Sequential replacements in a nanobody modelled against a DUF4382 domain-containing protein

The target was a DUF4382 domain-containing protein from a Gemmatimonadota bacterium, and the sequence used may be one domain of it. The binder was a nanobody of 117 residues, numbered sequentially along the chain.

Target sequence: MTVGLAALVAAACPYDRLLTSNGGLAISGGGGGSGPDALFFLVQPNDATAGNIITPAIQVEVLDSLRRPDTAYVNAITMSFAVNNVGARLSGTLSVVPVNGIASFGDLVVDKSASGFILRADGPGALTKTSTPFTIFAP

Starting nanobody: QVQLQESGGGLVQPGGSLRLSCAASGSISSIDLMGWYRQAPGKQRELVAAIHSDGTTYYADSVKGRFTISRDNAKNTVYLQMNSLKPEDTAVYYCTAHNDADRELYWGQGTQVTVSS

In silico complex, binder last:
């Protein structure tokens, strides 16, 4: 692998597909592999009613750069909206530290109805991941 | 920064077909989700279809069986094949893409689809 490292780009983007940099700048990533961790929705957000908890609990797994469970990941995973066409509020416990590499969000509530909501999970050292779309119905 | 370039909109008669395309360009590392939303005048913008990078697809009930979403990951391009178009499909159609590197959801300018007899 030569000059794939020719990324003489200062401050290498953590998501740069170039392999580890040498010569002054290290590509950084999270977790145990040589690149950033990944997130994966084990349990997607289900449709729900506005004001009610989304059930079953949404579950996000942390994977290392080799796609193995990262059971040593210690930072919180944060949930937010990726798509929110109606200005709804997401409430509940929005930051969860994974247990055995899985962050479980069991009390999330959306306060307005719409179709096509998408959540975003993120955490330090991990690439973000979006959920599948879901609908929140009027009460 | 990511730019989305939509094409393929237009005027069509009921029962007709159109194919929308949207290419992402710019500072792209990976795009995990691409999709299409639409907005008719006076209405909320609504999901039409979405597709993850692994090929998994999601459709609004109103378009299932008539619309097909697909993507070319090498070109960072998403397509929407719209068959059996109805007047209620008339809207501005917006492409979306979620770029993993900067945690941002990007929107295209929109392309008008008009279904009129």
């Amino acid at each position: 692998m030569t000059v794939g490292l020719a990324a003489l780009v200062a401050a290498a983007c953590p998501y740069d597909r170039l392999l580890t940099s040498n010569g002054g700048l290290a590509i950084s990533g999270g977790g145990g592999g040589s690149g950033p961790d990944a997130l994966f929705f084990l349990v997607q957000p289900n449709d729900a009613t506005a004001g009610n908890i989304i059930t079953p609990a949404i579950q996000v797994e942390v994977l290392d750069s080799l796609r193995r469970p990262d059971t040593a990941y210690v930072n919180a995973i944060t949930m937010s909206f990726a798509v929110n066409n109606v200005g709804a509020r997401l409430s509940g416990t929005l930051s969860v530290v994974p247990v055995n590499g899985i962050a479980s969000f069991g009390d999330l509530v959306v306060d307005k109805s719409a179709s096509g909501f998408i959540l975003r999970a993120d955490g330090p050292g991990a690439l973000t991941k979006t959920s599948t779309p879901f609908t929140i119905f009027a009460p | 920064q990511v730019q989305l370039q939509e094409s393929g909109g237009g005027l069509v008669q009921p029962g007709g077909s159109l194919r929308l395309s949207c290419a992402a360009s710019g500072s792209i590392s990976s795009i995990d989700l691409m999709g299409w939303y639409r907005q008719a005048p006076g209405k909320q913008r609504e999901l039409v279809a979405a597709i993850h990078s692994d090929g998994t697809t999601y459709y609004a009930d109103s378009v299932k069986g008539r619309f097909t979403i697909s993507r070319d990951n090498a070109k960072n391009t998403v397509y929407l094949q719209m068959n059996s178009l109805k007047p209620e499909d008339t809207a501005v159609y917006y492409c979306t893409a979620h770029n993993d590197a900067d945690r941002e959801l990007y929107w295209g300018q929109g392309t008008q689809v008009t279904v009129s007899s």

In its predicted pose, the starting design lay against strands and neighbouring loops of the target, using all three CDRs and part of its framework. From CDR1, D32 hydrogen-bonded to the backbone and side chain of target T130, and L33 rested against target I118. From CDR2, H52 lay against target T130 and Y58 against target P133. From CDR3, H98 met target R120 and T130, R103 formed a salt bridge with target D122, and L105 met target V83. The framework residues Y37, Q44 and L47 covered target V83, V86, G116 and P133. Structures and outcomes alike were computed, the effects on binding being inferred from modelled complexes and the scores of their interfaces; nothing was measured.

Each design below was made from the incumbent, the best design up to that point, and was compared with it.

1. The first design carried Y58W in CDR2. The binder's Y58 lay against target P133, at the edge of the interface. The replacement was predicted to impair binding, so the starting design remained the incumbent. No reliable pose emerged, and the contacts of W58 are therefore unknown. Tryptophan is larger than tyrosine, and the added bulk may have been hard to accommodate beside the proline.

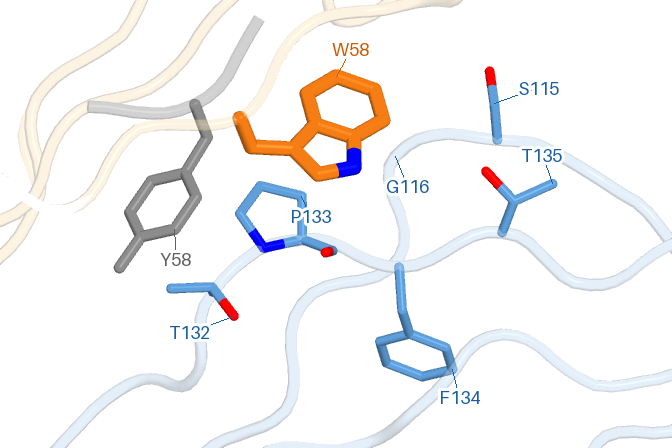
Close-up of Y58W, with the old side chain in gray, the new one in orange and target residues, including T132 and P133, in blue. These views use one predicted model apiece and draw its polar contacts as dashes; the text follows the consensus of the predictions, so the two can differ.

2. The next design carried D32N in CDR1. The binder's D32 hydrogen-bonded to both the backbone and the side chain of target T130. The replacement was predicted to be severely damaging, and the incumbent stood. The model gave no dependable placement for N32. Asparagine is close to aspartate in size but uncharged, so the loss of negative charge is a plausible cause.

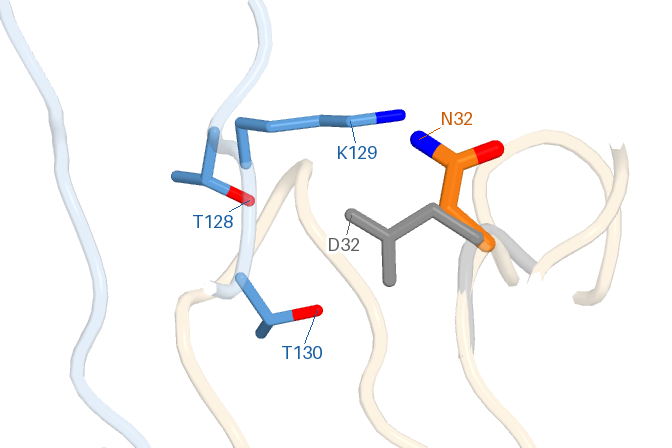
Close-up of D32N, the variant laid onto the earlier design's pose, with target T128, K129 and T130.

3. The same position was then changed to serine, D32S, again replacing the side chain that hydrogen-bonded to target T130. Affinity was expected to fall sharply, and the incumbent was kept. Once more the complex was not modelled with confidence. Serine is both uncharged and shorter than aspartate, which is consistent with a need for the acid here.

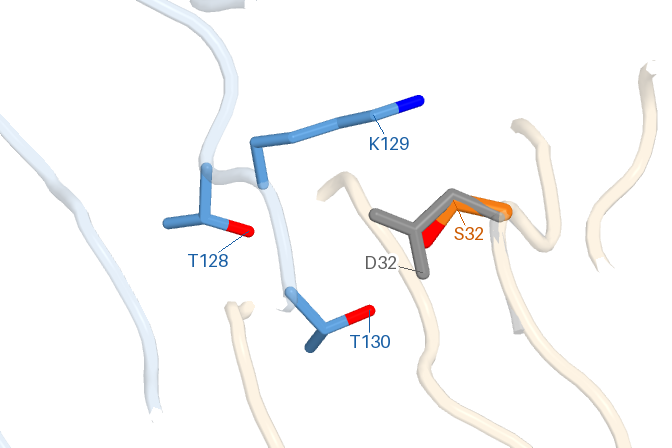
Close-up of D32S, the variant laid onto the earlier design's pose, with target T128, K129 and T130.

4. In L33K, also in CDR1, lysine took the place of a leucine that rested against target I118. This design was predicted to be strongly damaging, and it was not carried forward. The pose of K33 was too uncertain to read. A charged side chain is a poor match for the greasy surface of isoleucine, which probably contributed.

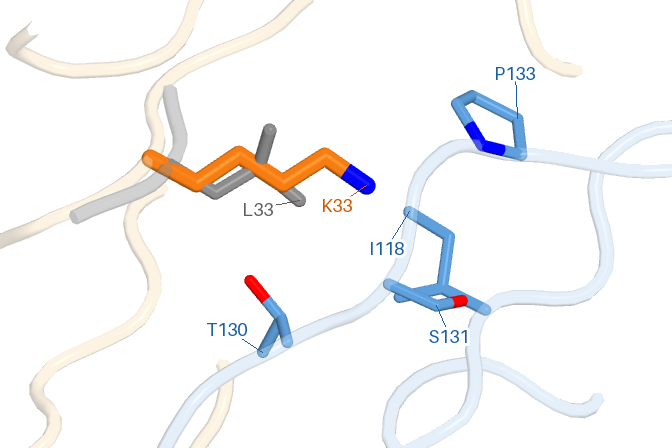
Close-up of L33K, the variant laid onto the earlier design's pose, with target I118, T130, S131 and P133.

5. H98V altered CDR3, where the binder's H98 lay against target R120 and T130. The replacement was predicted to impair binding, and the incumbent was unchanged. No trustworthy contacts could be assigned to V98. Valine is smaller and lacks the polar, aromatic ring of histidine, so it may have covered these two polar target residues less well.

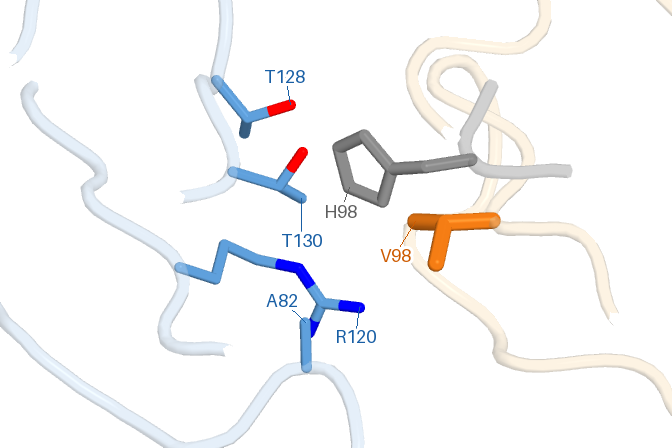
Close-up of H98V, with target A82, R120, T128 and T130.

6. A101I introduced a larger hydrophobic side chain in CDR3, at a position where the binder's A101 had no steady contact with the target. Binding was predicted to weaken, and the incumbent was retained. The interface was not resolved confidently, and the contacts do not explain the result. The extra bulk may have disturbed the loop.

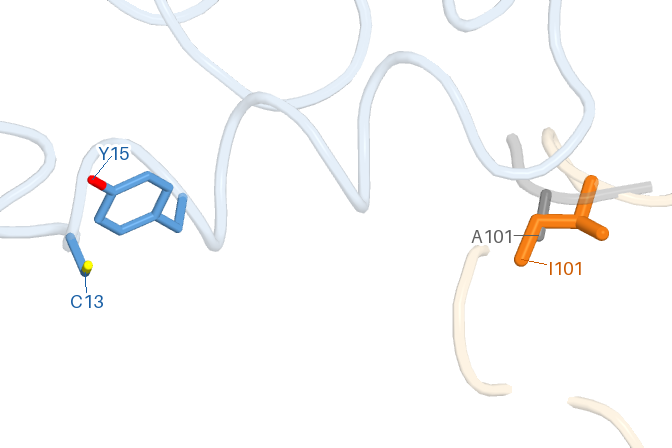
Close-up of A101I, with target C13 and Y15.

7. R103S removed a long, positively charged side chain from CDR3. In the incumbent, the binder's R103 lay against target D122 and T128 and formed a salt bridge with D122. The replacement was predicted to be advantageous, and the design became the new incumbent. The pose shifted, leaving S103 in only slight contact with target T128. Losing a salt bridge does not by itself account for a gain; the smaller side chain may have allowed a better overall fit.

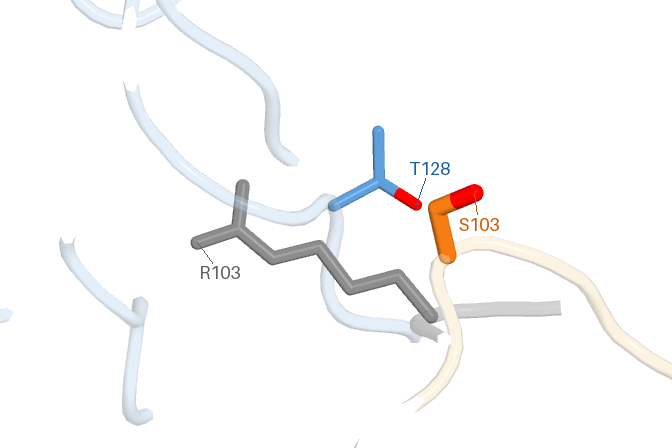
Close-up of R103S, the old binder laid onto the new pose, with target T128.

8. To this incumbent was added S30N in CDR1, where the binder's S30 had no steady target contact. The design was predicted to improve binding and became the incumbent in turn. N30 made no steady contact either. The visible change was elsewhere: the binder's H52 now hydrogen-bonded to the backbone of target S131 and lay against target T132. Those contacts may account for part of the gain, but how residue 30 brought them about is not shown.

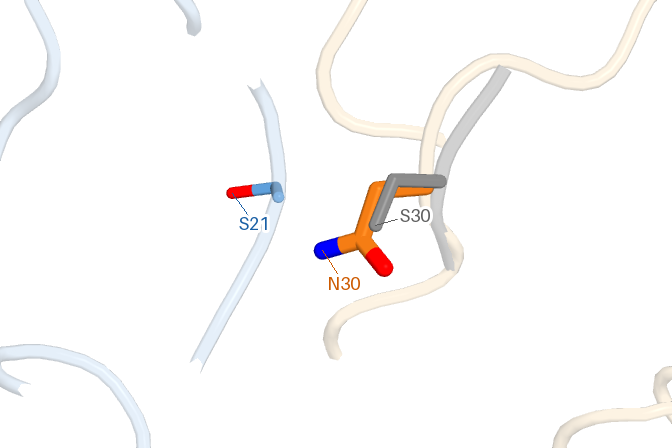
Close-up of S30N, the old binder laid onto the new pose, with target S21.

9. N99R placed an arginine in CDR3, where the binder's N99 only grazed target T128. It was predicted to be highly damaging, and the incumbent stayed in place. R99 could not be positioned reliably. Arginine is longer than asparagine and positively charged, and either property may have been unwelcome.

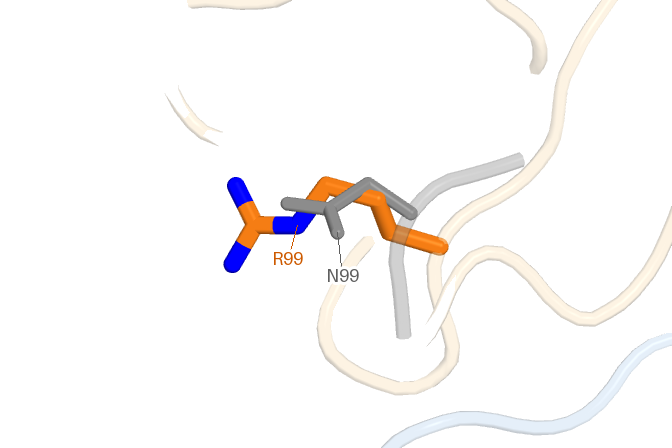
Close-up of N99R, the variant laid onto the earlier design's pose, with no target residue close enough to be drawn.

10. A50L enlarged a small CDR2 side chain that made marginal contact with target P133. A large loss of affinity was expected, and the incumbent was not displaced. Yet L50 touched more of the target than A50 had, resting against I118 and P133, while a hydrogen bond from the binder's R45 to target N85 disappeared. The added contact evidently did not compensate; the bulk of leucine may have strained the fit.

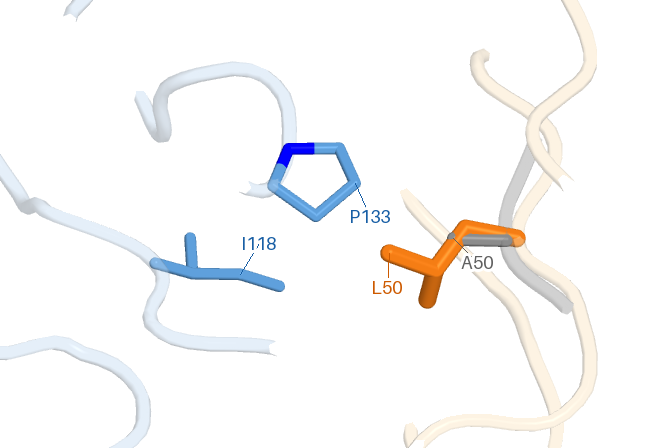
Close-up of A50L, with target I118 and P133.

11. L33P returned to the CDR1 leucine that rested against target I118. The replacement was predicted to be very damaging, and the incumbent remained. P33 had no confidently modelled contacts. Proline is nonpolar but smaller than leucine, so it probably covered the isoleucine less well.

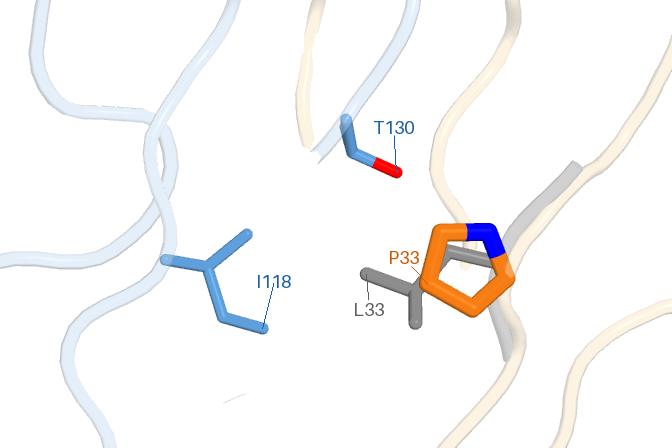
Close-up of L33P, the variant laid onto the earlier design's pose, with target I118 and T130.

12. Y58S returned to CDR2, where in the incumbent the binder's Y58 lay against target T132 and P133. This replacement was predicted to enhance affinity by a large margin, and the design became the incumbent. S58 kept its contact with P133 but not with T132. The binder's H52 gained hydrogen bonds to the backbone and side chain of target T130, and its Q44 now rested against target V86. The hydrogen bond from R45 to target N85 was lost, so that bond was evidently dispensable here. A smaller side chain at 58 may have let its neighbours settle closer.

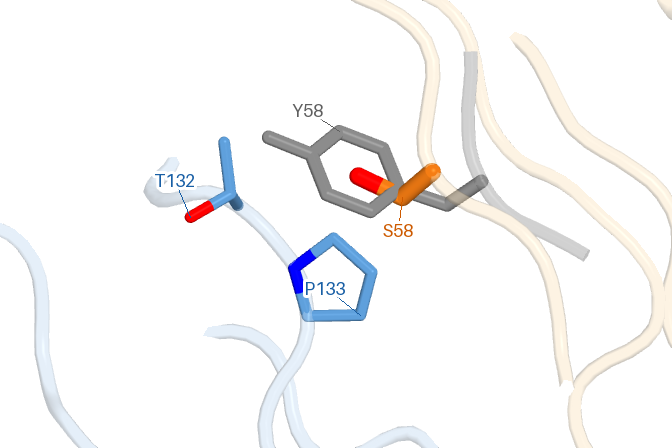
Close-up of Y58S, with target T132 and P133.

13. D54H replaced a CDR2 aspartate that lay against target P14. It was predicted to be severely damaging, and the incumbent was kept. The placement of H54 was not reliable. The change removed a negative charge and added a ring, and either could have mattered.

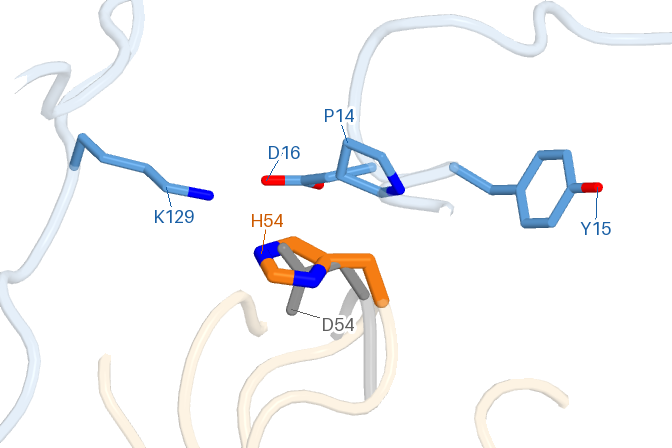
Close-up of D54H, the variant laid onto the earlier design's pose, with target P14, Y15, D16 and K129.

14. D54N tested the same aspartate, in contact with target P14, with a side chain of similar size but no charge. Binding was again predicted to suffer greatly, and the design was set aside. N54 made no steady contact with the target. Loss of the negative charge is the likelier common factor, although contact with a proline does not show why a charge should matter.

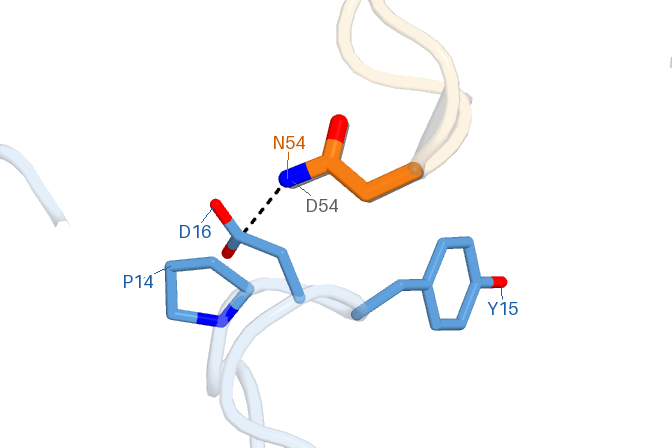
Close-up of D54N, with target P14, Y15 and D16.

15. H52R exchanged a central CDR2 residue. The binder's H52 hydrogen-bonded to the backbone of target T130 and S131 and to the side chain of T130, and lay against T132. The replacement was predicted to be strongly damaging, so the incumbent held. No dependable contacts were seen for R52. Arginine is longer and carries a full positive charge, and probably could not take over the compact role of histidine.

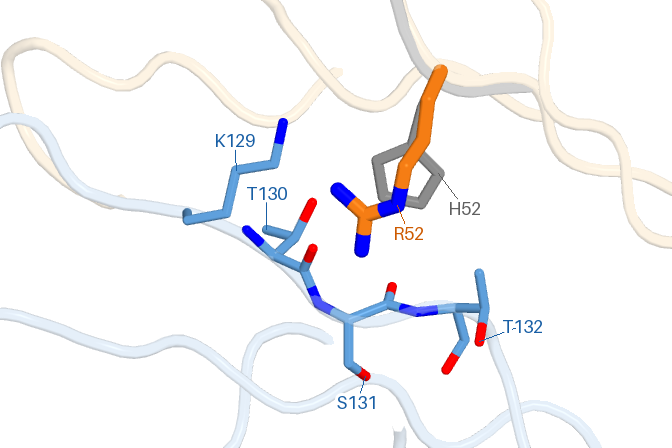
Close-up of H52R, the variant laid onto the earlier design's pose, with target K129, T130, S131 and T132.

16. L33Y put an aromatic residue in place of the CDR1 leucine, which in the incumbent rested against target I118 and T130. Affinity was expected to drop substantially, and the incumbent was unchanged. Y33 still met I118 but no longer T130, the pose shifted, and the binder's R45 lost its contact with target N85. Tyrosine is larger and more polar than leucine, and may have fitted this site poorly.

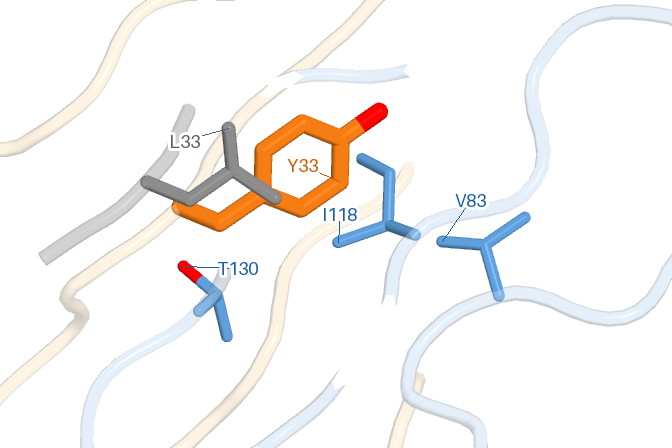
Close-up of L33Y, with target V83, I118 and T130.

The best design overall was therefore the one reached with Y58S, which combined R103S + S30N + Y58S. It was predicted to bind far better than the starting design, through a confidently modelled interface. In that model, the binder's S103 hydrogen-bonded to target D122, so a polar link to this acid was present without the arginine.

Final nanobody: QVQLQESGGGLVQPGGSLRLSCAASGSISNIDLMGWYRQAPGKQRELVAAIHSDGTTSYADSVKGRFTISRDNAKNTVYLQMNSLKPEDTAVYYCTAHNDADSELYWGQGTQVTVSS

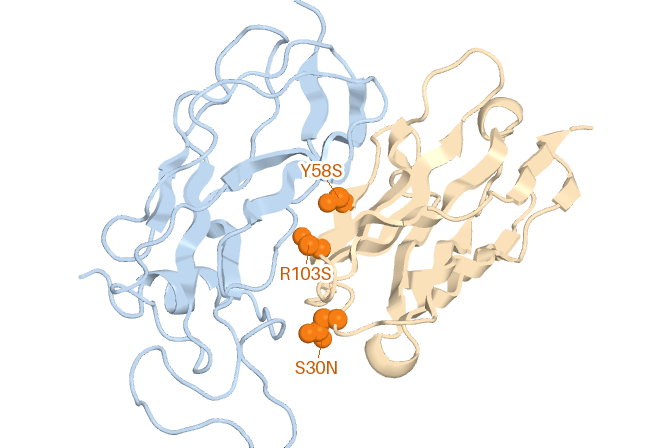
The whole final complex, with the target in pale blue, the binder in pale orange and the side chains that differ from the start as orange spheres.

Taken together, the predictions favor a binder that meets the target's T130 to P133 loop with compact, well-matched side chains. At position 32 they favor aspartate, since neither asparagine nor serine sufficed. Position 33 calls for leucine against target I118; lysine, proline and tyrosine all fared much worse. Histidine is favored at 52, where arginine failed, and at 98, where only valine was tried. Position 54 favors aspartate over its two uncharged or largely uncharged substitutes, for reasons the contacts leave open. Small residues are preferred at 50 and 58: leucine at 50 and tryptophan at 58 were unfavorable, whereas serine at 58 brought the largest predicted gain. Serine at 103 and asparagine at 30 were also favored, though neither gain is fully explained. What to avoid is added bulk near target P133, and new positive charge at 33, 52 or 99. More contact is not in itself a sign of a better design, as leucine at 50 showed.